Interviewer: The target is peptidyl-tRNA hydrolase from Culicinae mosquitoes, and the binder is a 64-residue minibinder.

The target sequence: MSSTSAAAKLVQYVVVNGEIAKSWPKGAVIAQCCHAVSAVSHLYSSDPDTVEYFKDLDNMHKVVLEAPDVGKLNSLGEVLQQNDIKHKVWIEQPENIPTCIALKPYRKEDVHKYVKKFKLLS

The starting binder: GNYTVEVRYDYNSGYYLYYVYDGNGELYETVSLDPDDDDSYEEARAALQALVDEGLLDSFTLKR

What is the site like?

Designer: It combines hydrophobic side chains, the target's Val63 and Leu120, with a basic stretch that includes Lys108, His112, Lys116 and Lys119. Every structure and binding outcome here is computed rather than measured. Each mutant is built on the best design so far, the template, and compared with it.

Interviewer: Is binding worse or better with tyrosine in place of the binder's Asp37?

Designer: Neither; predicted binding is about unchanged. Asp37 sits in a loop, hydrogen-bonding to the target's His112 and resting against it. The tyrosine mutant can't be placed reliably, so its contacts are unknown. Aspartate stays.

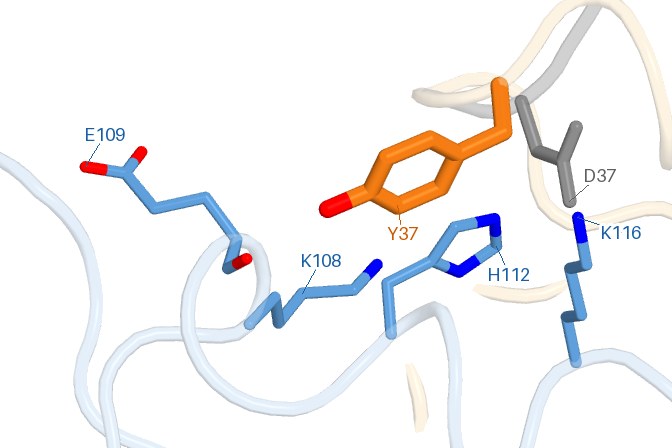
Tyrosine (orange) in place of Asp37 (gray), with target Lys108, Glu109, His112 and Lys116 in blue. Dashes in these pictures mark polar contacts in a single prediction; the text counts only contacts that most of the models share.

Interviewer: What's the binding outcome of phenylalanine in place of Asp37?

Designer: A predicted improvement. The ring gives up aspartate's hydrogen bond but lies across the target's Lys108, Glu109 and His112, while binder Asp39 now touches and hydrogen-bonds to His112. A flat ring without tyrosine's hydroxyl seems to suit this helical surface. This becomes the template.

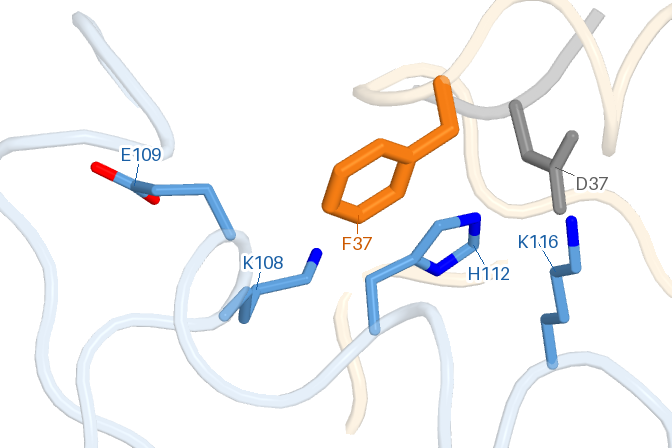
Phenylalanine in place of Asp37, with target Lys108, Glu109, His112 and Lys116.

Interviewer: Does phenylalanine in place of Tyr15 sacrifice binding strength?

Designer: Yes, a great deal of predicted strength. Tyr15, on the binder's second strand, nestles against the target's Val63 and Leu120. Only a hydroxyl is removed, yet no dependable bound structure emerges. The contacts don't explain why.

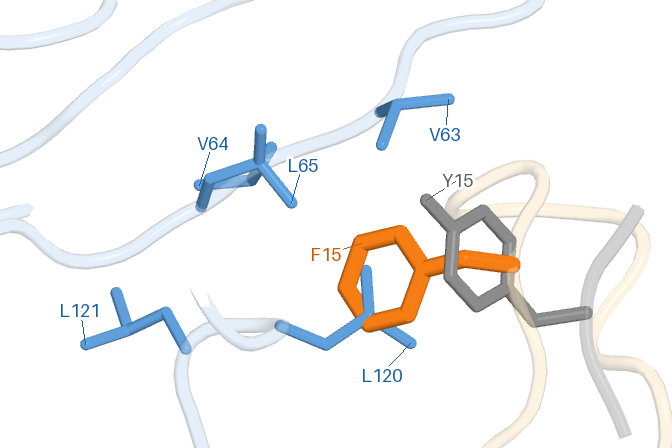
Phenylalanine in place of Tyr15, overlaid on the template's pose, with target Val63, Leu65 and Leu120.

Interviewer: Can you tell me whether binding gets worse or better with leucine in place of Asp39?

Designer: Worse, the prediction says. Asp39, in the binder's first helix, forms a salt bridge with target Lys116 besides its hydrogen bond to His112. Leucine's position is uncertain, but its side chain can make neither bond, which probably accounts for the loss.

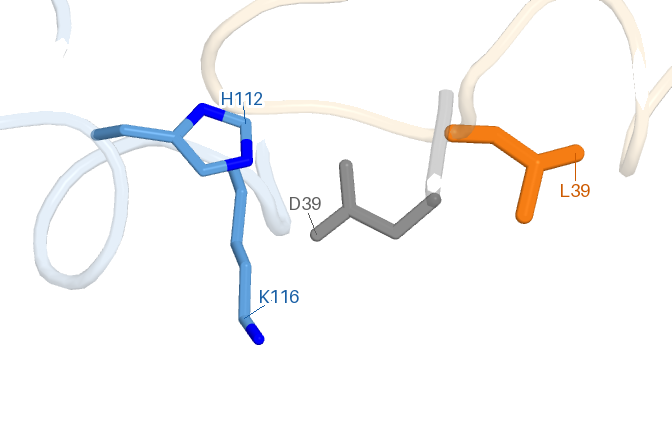
Leucine in place of Asp39, overlaid on the template's pose, with target His112 and Lys116.

Interviewer: Is aspartate in place of both Leu27 and Phe37 an upgrade?

Designer: No, a predicted downgrade. Loop position 27 has no stable target contact either way. Asp37 recovers its hydrogen bond to target His112, but the ring's broader contact goes and the binder shifts. Its Tyr11 leaves target His61, its Leu17 leaves Leu120, and its Asp39 stops hydrogen-bonding to His112. The earlier comparison at 37 implicates the missing ring, though both mutations may contribute.

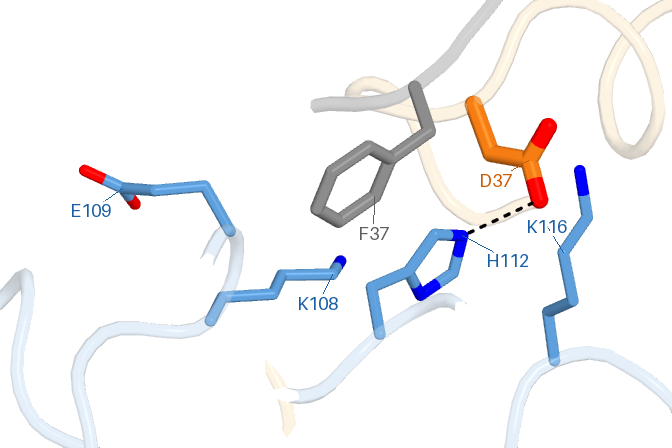
Aspartate in place of Phe37, with target Lys108, Glu109, His112 and Lys116.

Interviewer: Rate glutamate in place of Thr30: helps, hurts, or neutral?

Designer: Neutral, as computed. Thr30, on the third strand, only grazes the target's Ser122, and glutamate makes a hydrogen bond to it. That bond may merely repay the cost of drawing a charged group away from water. The template keeps threonine.

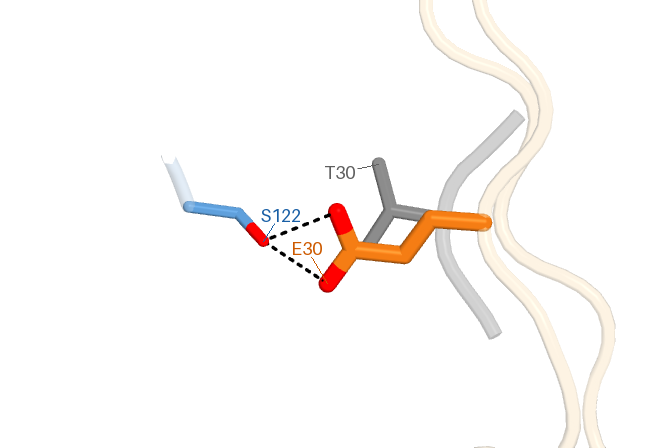
Glutamate in place of Thr30, with target Ser122.

Interviewer: Is binding worse or better with phenylalanine in place of Tyr9?

Designer: Neither, by prediction. This first-strand position makes no lasting target contact with either ring, so the hydroxyl presumably matters little to the interface. Tyrosine stays.

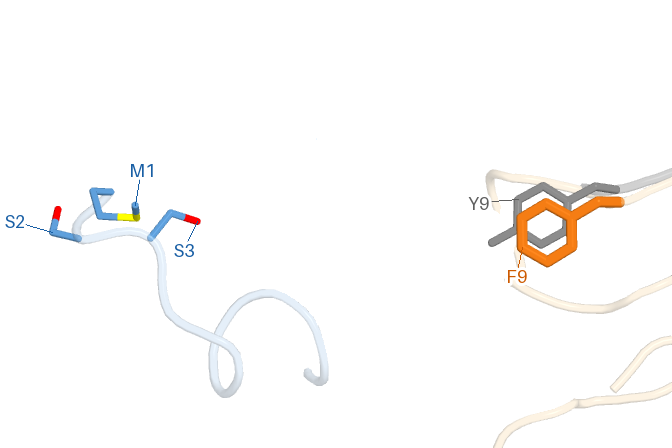
Phenylalanine in place of Tyr9, with target Met1, Ser2 and Ser3.

Interviewer: What's the binding outcome of asparagine in place of Ser32?

Designer: A large predicted reduction. Ser32, on the third strand, sits against the target's Leu120, and the mutant has no trustworthy docked arrangement. There may be room here only for a small side chain.

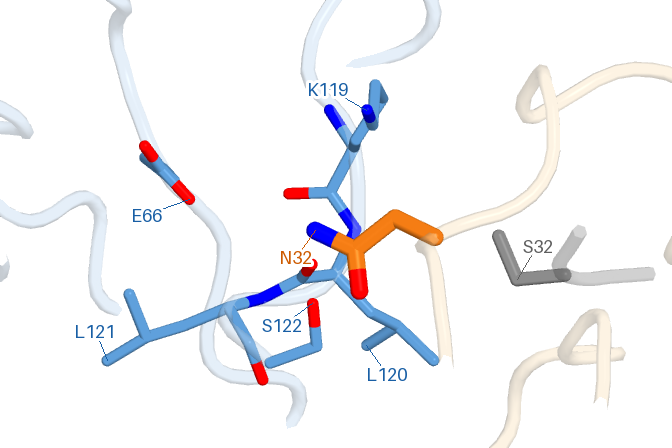
Asparagine in place of Ser32, overlaid on the template's pose, with target Lys119, Leu120 and Leu121.

Interviewer: Does leucine in place of Phe37 sacrifice binding strength?

Designer: Yes, modelled strength falls sharply. Phenylalanine covers the target's Lys108, Glu109 and His112, whereas leucine's contacts can't be assigned. Hydrophobicity alone seems insufficient, perhaps because a branched side chain can't offer a ring's flat face.

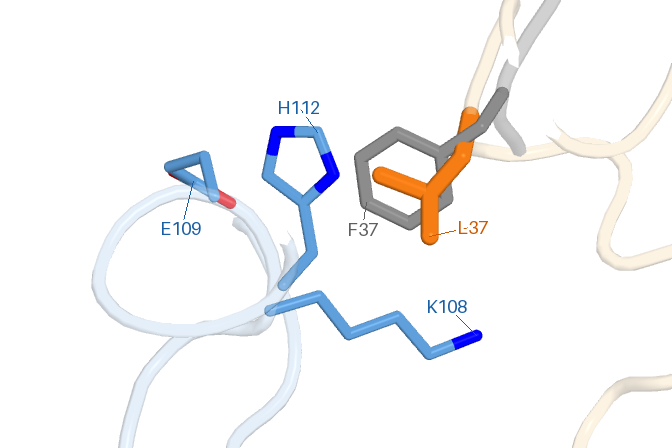
Leucine in place of Phe37, with target Lys108, Glu109 and His112.

Interviewer: Does binding get worse or better with tyrosine in place of Asn12 and isoleucine in place of Pro35?

Designer: Much worse, according to the prediction. Both are loop residues: Asn12 hydrogen-bonds to the backbone of target Lys62, while Pro35 has no consistent target partner. How the mutant sits is unclear. A bulky ring at 12 or a looser loop without proline could be responsible, and this pair can't separate them.

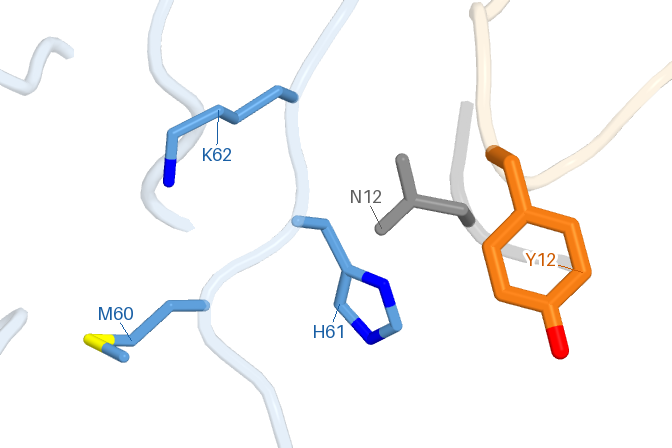
Tyrosine in place of Asn12, overlaid on the template's pose, with target Met60, His61 and Lys62.

Interviewer: Is glutamate in place of Gly14, with aspartate in place of Phe37, an upgrade?

Designer: No, a steep predicted downgrade, with no reliable picture of the complex. The ring that covers the target's helix is gone. Gly14, on the second strand, makes no regular target contact, but a side chain there might strain the binder's fold. Each mutation's share is unknown.

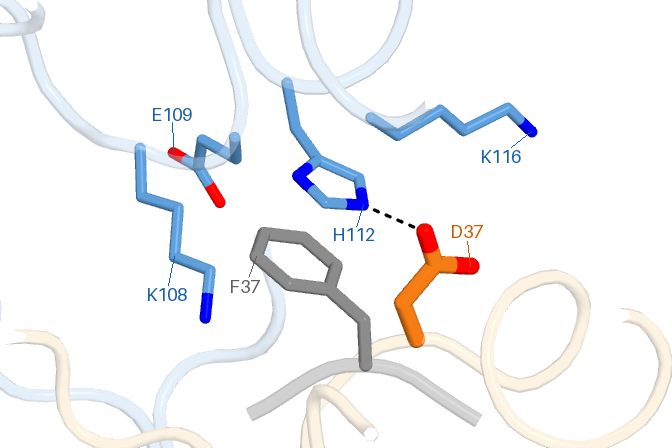
Aspartate in place of Phe37, with target Lys108, Glu109, His112 and Lys116.

Interviewer: Rate isoleucine in place of Tyr16, with tyrosine in place of Thr30: helps, hurts, or neutral?

Designer: Helps greatly, as modelled. On the second strand, Tyr16 just brushes target Met1, and isoleucine has no steady partner. Where Thr30 skims target Ser122, Tyr30 lies against Lys119, Leu120 and Ser122. It makes a backbone hydrogen bond to Lys119 and also bonds to the backbones of Leu120 and Ser122.

Elsewhere, binder Asp10 gains contact with target Leu120, Tyr15 reaches target Leu65, and Tyr19 hydrogen-bonds to target Ser122, although Tyr11 loses target His61. Tyrosine plausibly secures the target's tail by combining a broad surface with hydrogen bonding, but neither mutation is tested alone. Both enter the template.

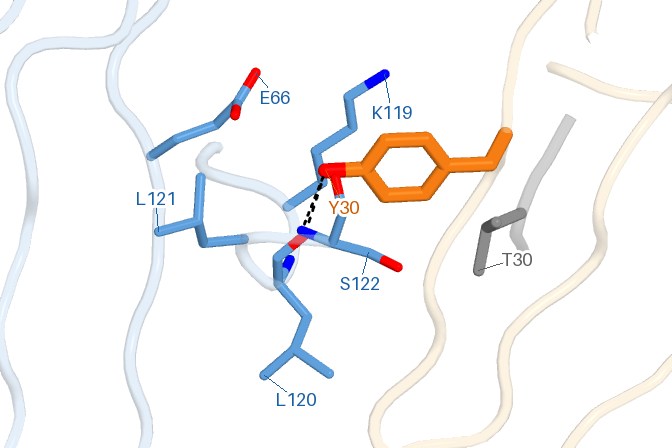
Tyrosine in place of Thr30, with target Lys119, Leu120, Leu121 and Ser122.

Interviewer: Is binding worse or better with tyrosine in place of Ser32?

Designer: Far worse, by prediction. In this template Ser32 both touches target Leu120 and hydrogen-bonds to its backbone. Tyrosine, like asparagine, leaves the binder without a convincing placement, again suggesting a tight space.

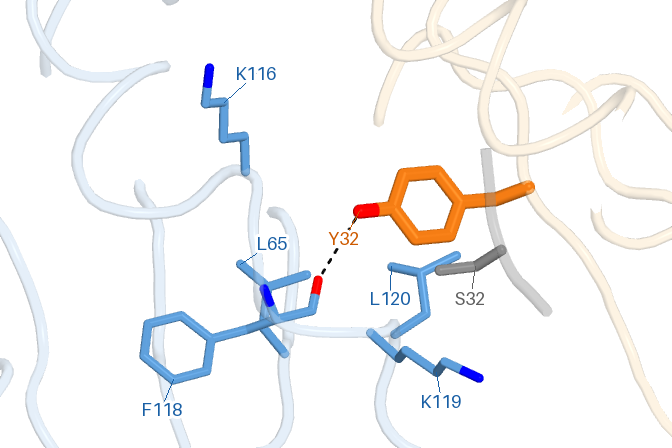
Tyrosine in place of Ser32, with target Leu65, Lys116, Lys119 and Leu120.

Interviewer: What's the binding outcome of aspartate in place of Phe37, alone, on this template?

Designer: A large computed reduction. The ring's contacts with target Lys108, Glu109 and His112 are removed, and aspartate's are uncertain. The added contacts at the target's tail apparently can't stand in for those on its helix.

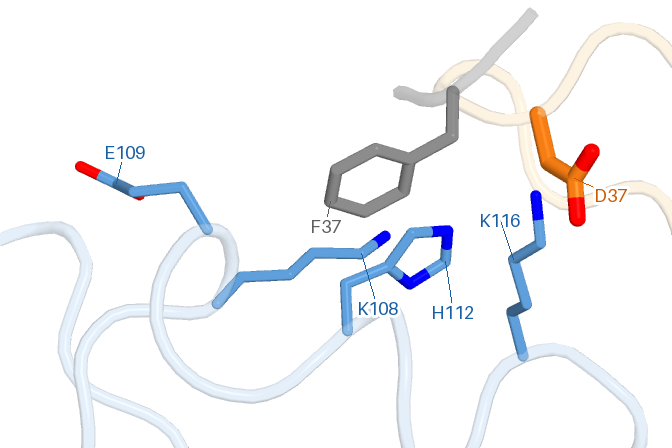
Aspartate in place of Phe37, with target Lys108, Glu109, His112 and Lys116.

Interviewer: Does serine in place of Asp34 sacrifice binding strength?

Designer: Yes, expected strength drops heavily. Asp34 forms a salt bridge from a binder loop to target Lys108. The mutant's geometry is unresolved, but neutral serine can't pair charges. Binder Asp36 pairs with the same lysine and seemingly isn't enough alone.

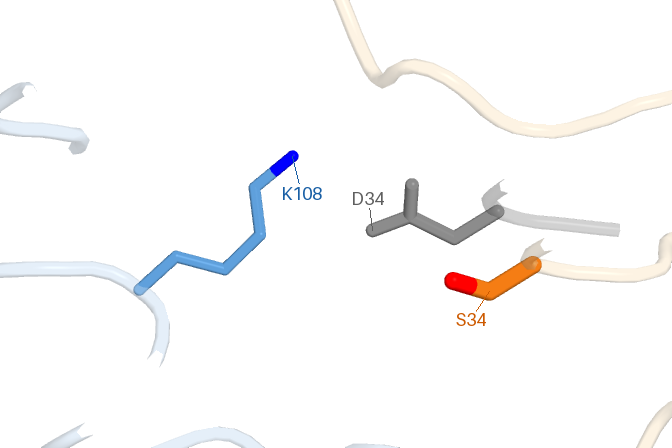
Serine in place of Asp34, with target Lys108.

Interviewer: Can you tell me whether binding gets worse or better with glutamine in place of Asn12 and arginine in place of Asp34?

Designer: Much worse is the prediction, with no settled binding arrangement. Arginine puts a positive charge where target Lys108 had an acidic partner, so repulsion is plausible. The longer glutamine might also disturb the bond to the target's Lys62 backbone, and the two effects can't be separated.

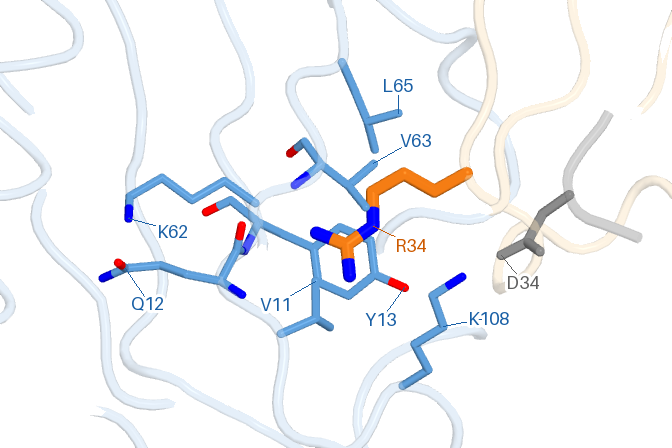
Arginine in place of Asp34, overlaid on the template's pose, with target Lys62, Val63, Leu65 and Lys108.

Interviewer: Is glutamate in place of Asn12 an upgrade?

Designer: Yes, a predicted upgrade. Glu12 keeps the hydrogen bond to the target's Lys62 backbone. It also leans on target His61 and makes hydrogen bonds to it, including a backbone one. Its reach and negative charge probably suit the histidine. Binder Tyr30 no longer presses against target Leu120, though it still bonds to that backbone. The mutation is kept.

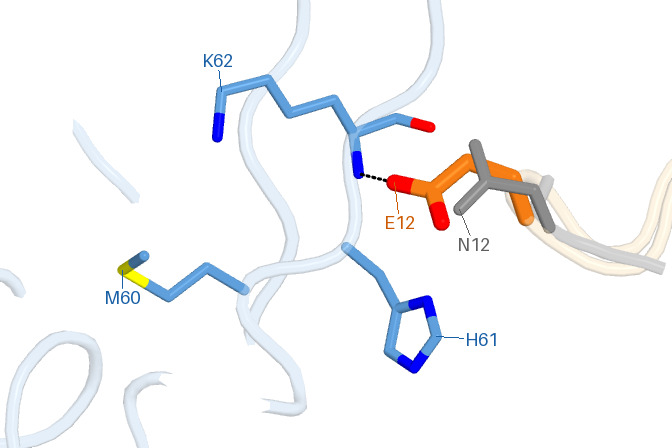
Glutamate in place of Asn12, with target Met60, His61 and Lys62.

Interviewer: Which design comes out best overall?

Designer: That one, with glutamate in place of Asn12, isoleucine in place of Tyr16, tyrosine in place of Thr30 and phenylalanine in place of Asp37. Its predicted binding is far better than the starting binder's, and its interface is modelled with confidence.

Its sequence: GNYTVEVRYDYESGYILYYVYDGNGELYEYVSLDPDFDDSYEEARAALQALVDEGLLDSFTLKR

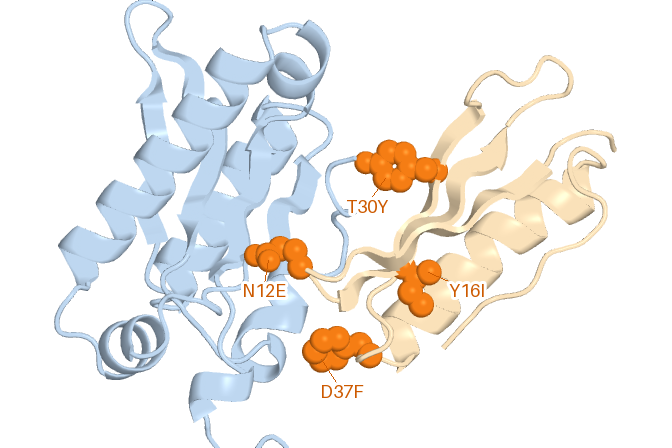
The whole final complex, with the target pale blue, the binder pale orange and side chains that differ from the start as orange spheres.

Interviewer: So what does this target want from a binder?

Designer: Along the target's basic stretch, the predictions favor phenylalanine at binder position 37, flanked by acids: Asp34 and Asp36 for Lys108, and Asp39 for His112 and Lys116. Over the target's Val63, Leu65 and Leu120 they favor tyrosine at 15, with a small serine at 32 beside Leu120. They also favor glutamate at 12 for the target's His61, and tyrosine at 30 along its tail, a preference seen only together with isoleucine at 16.

They argue against removing the charges at 34 and 39, enlarging 32, dropping the hydroxyl at 15, or trading the ring at 37 for leucine or aspartate.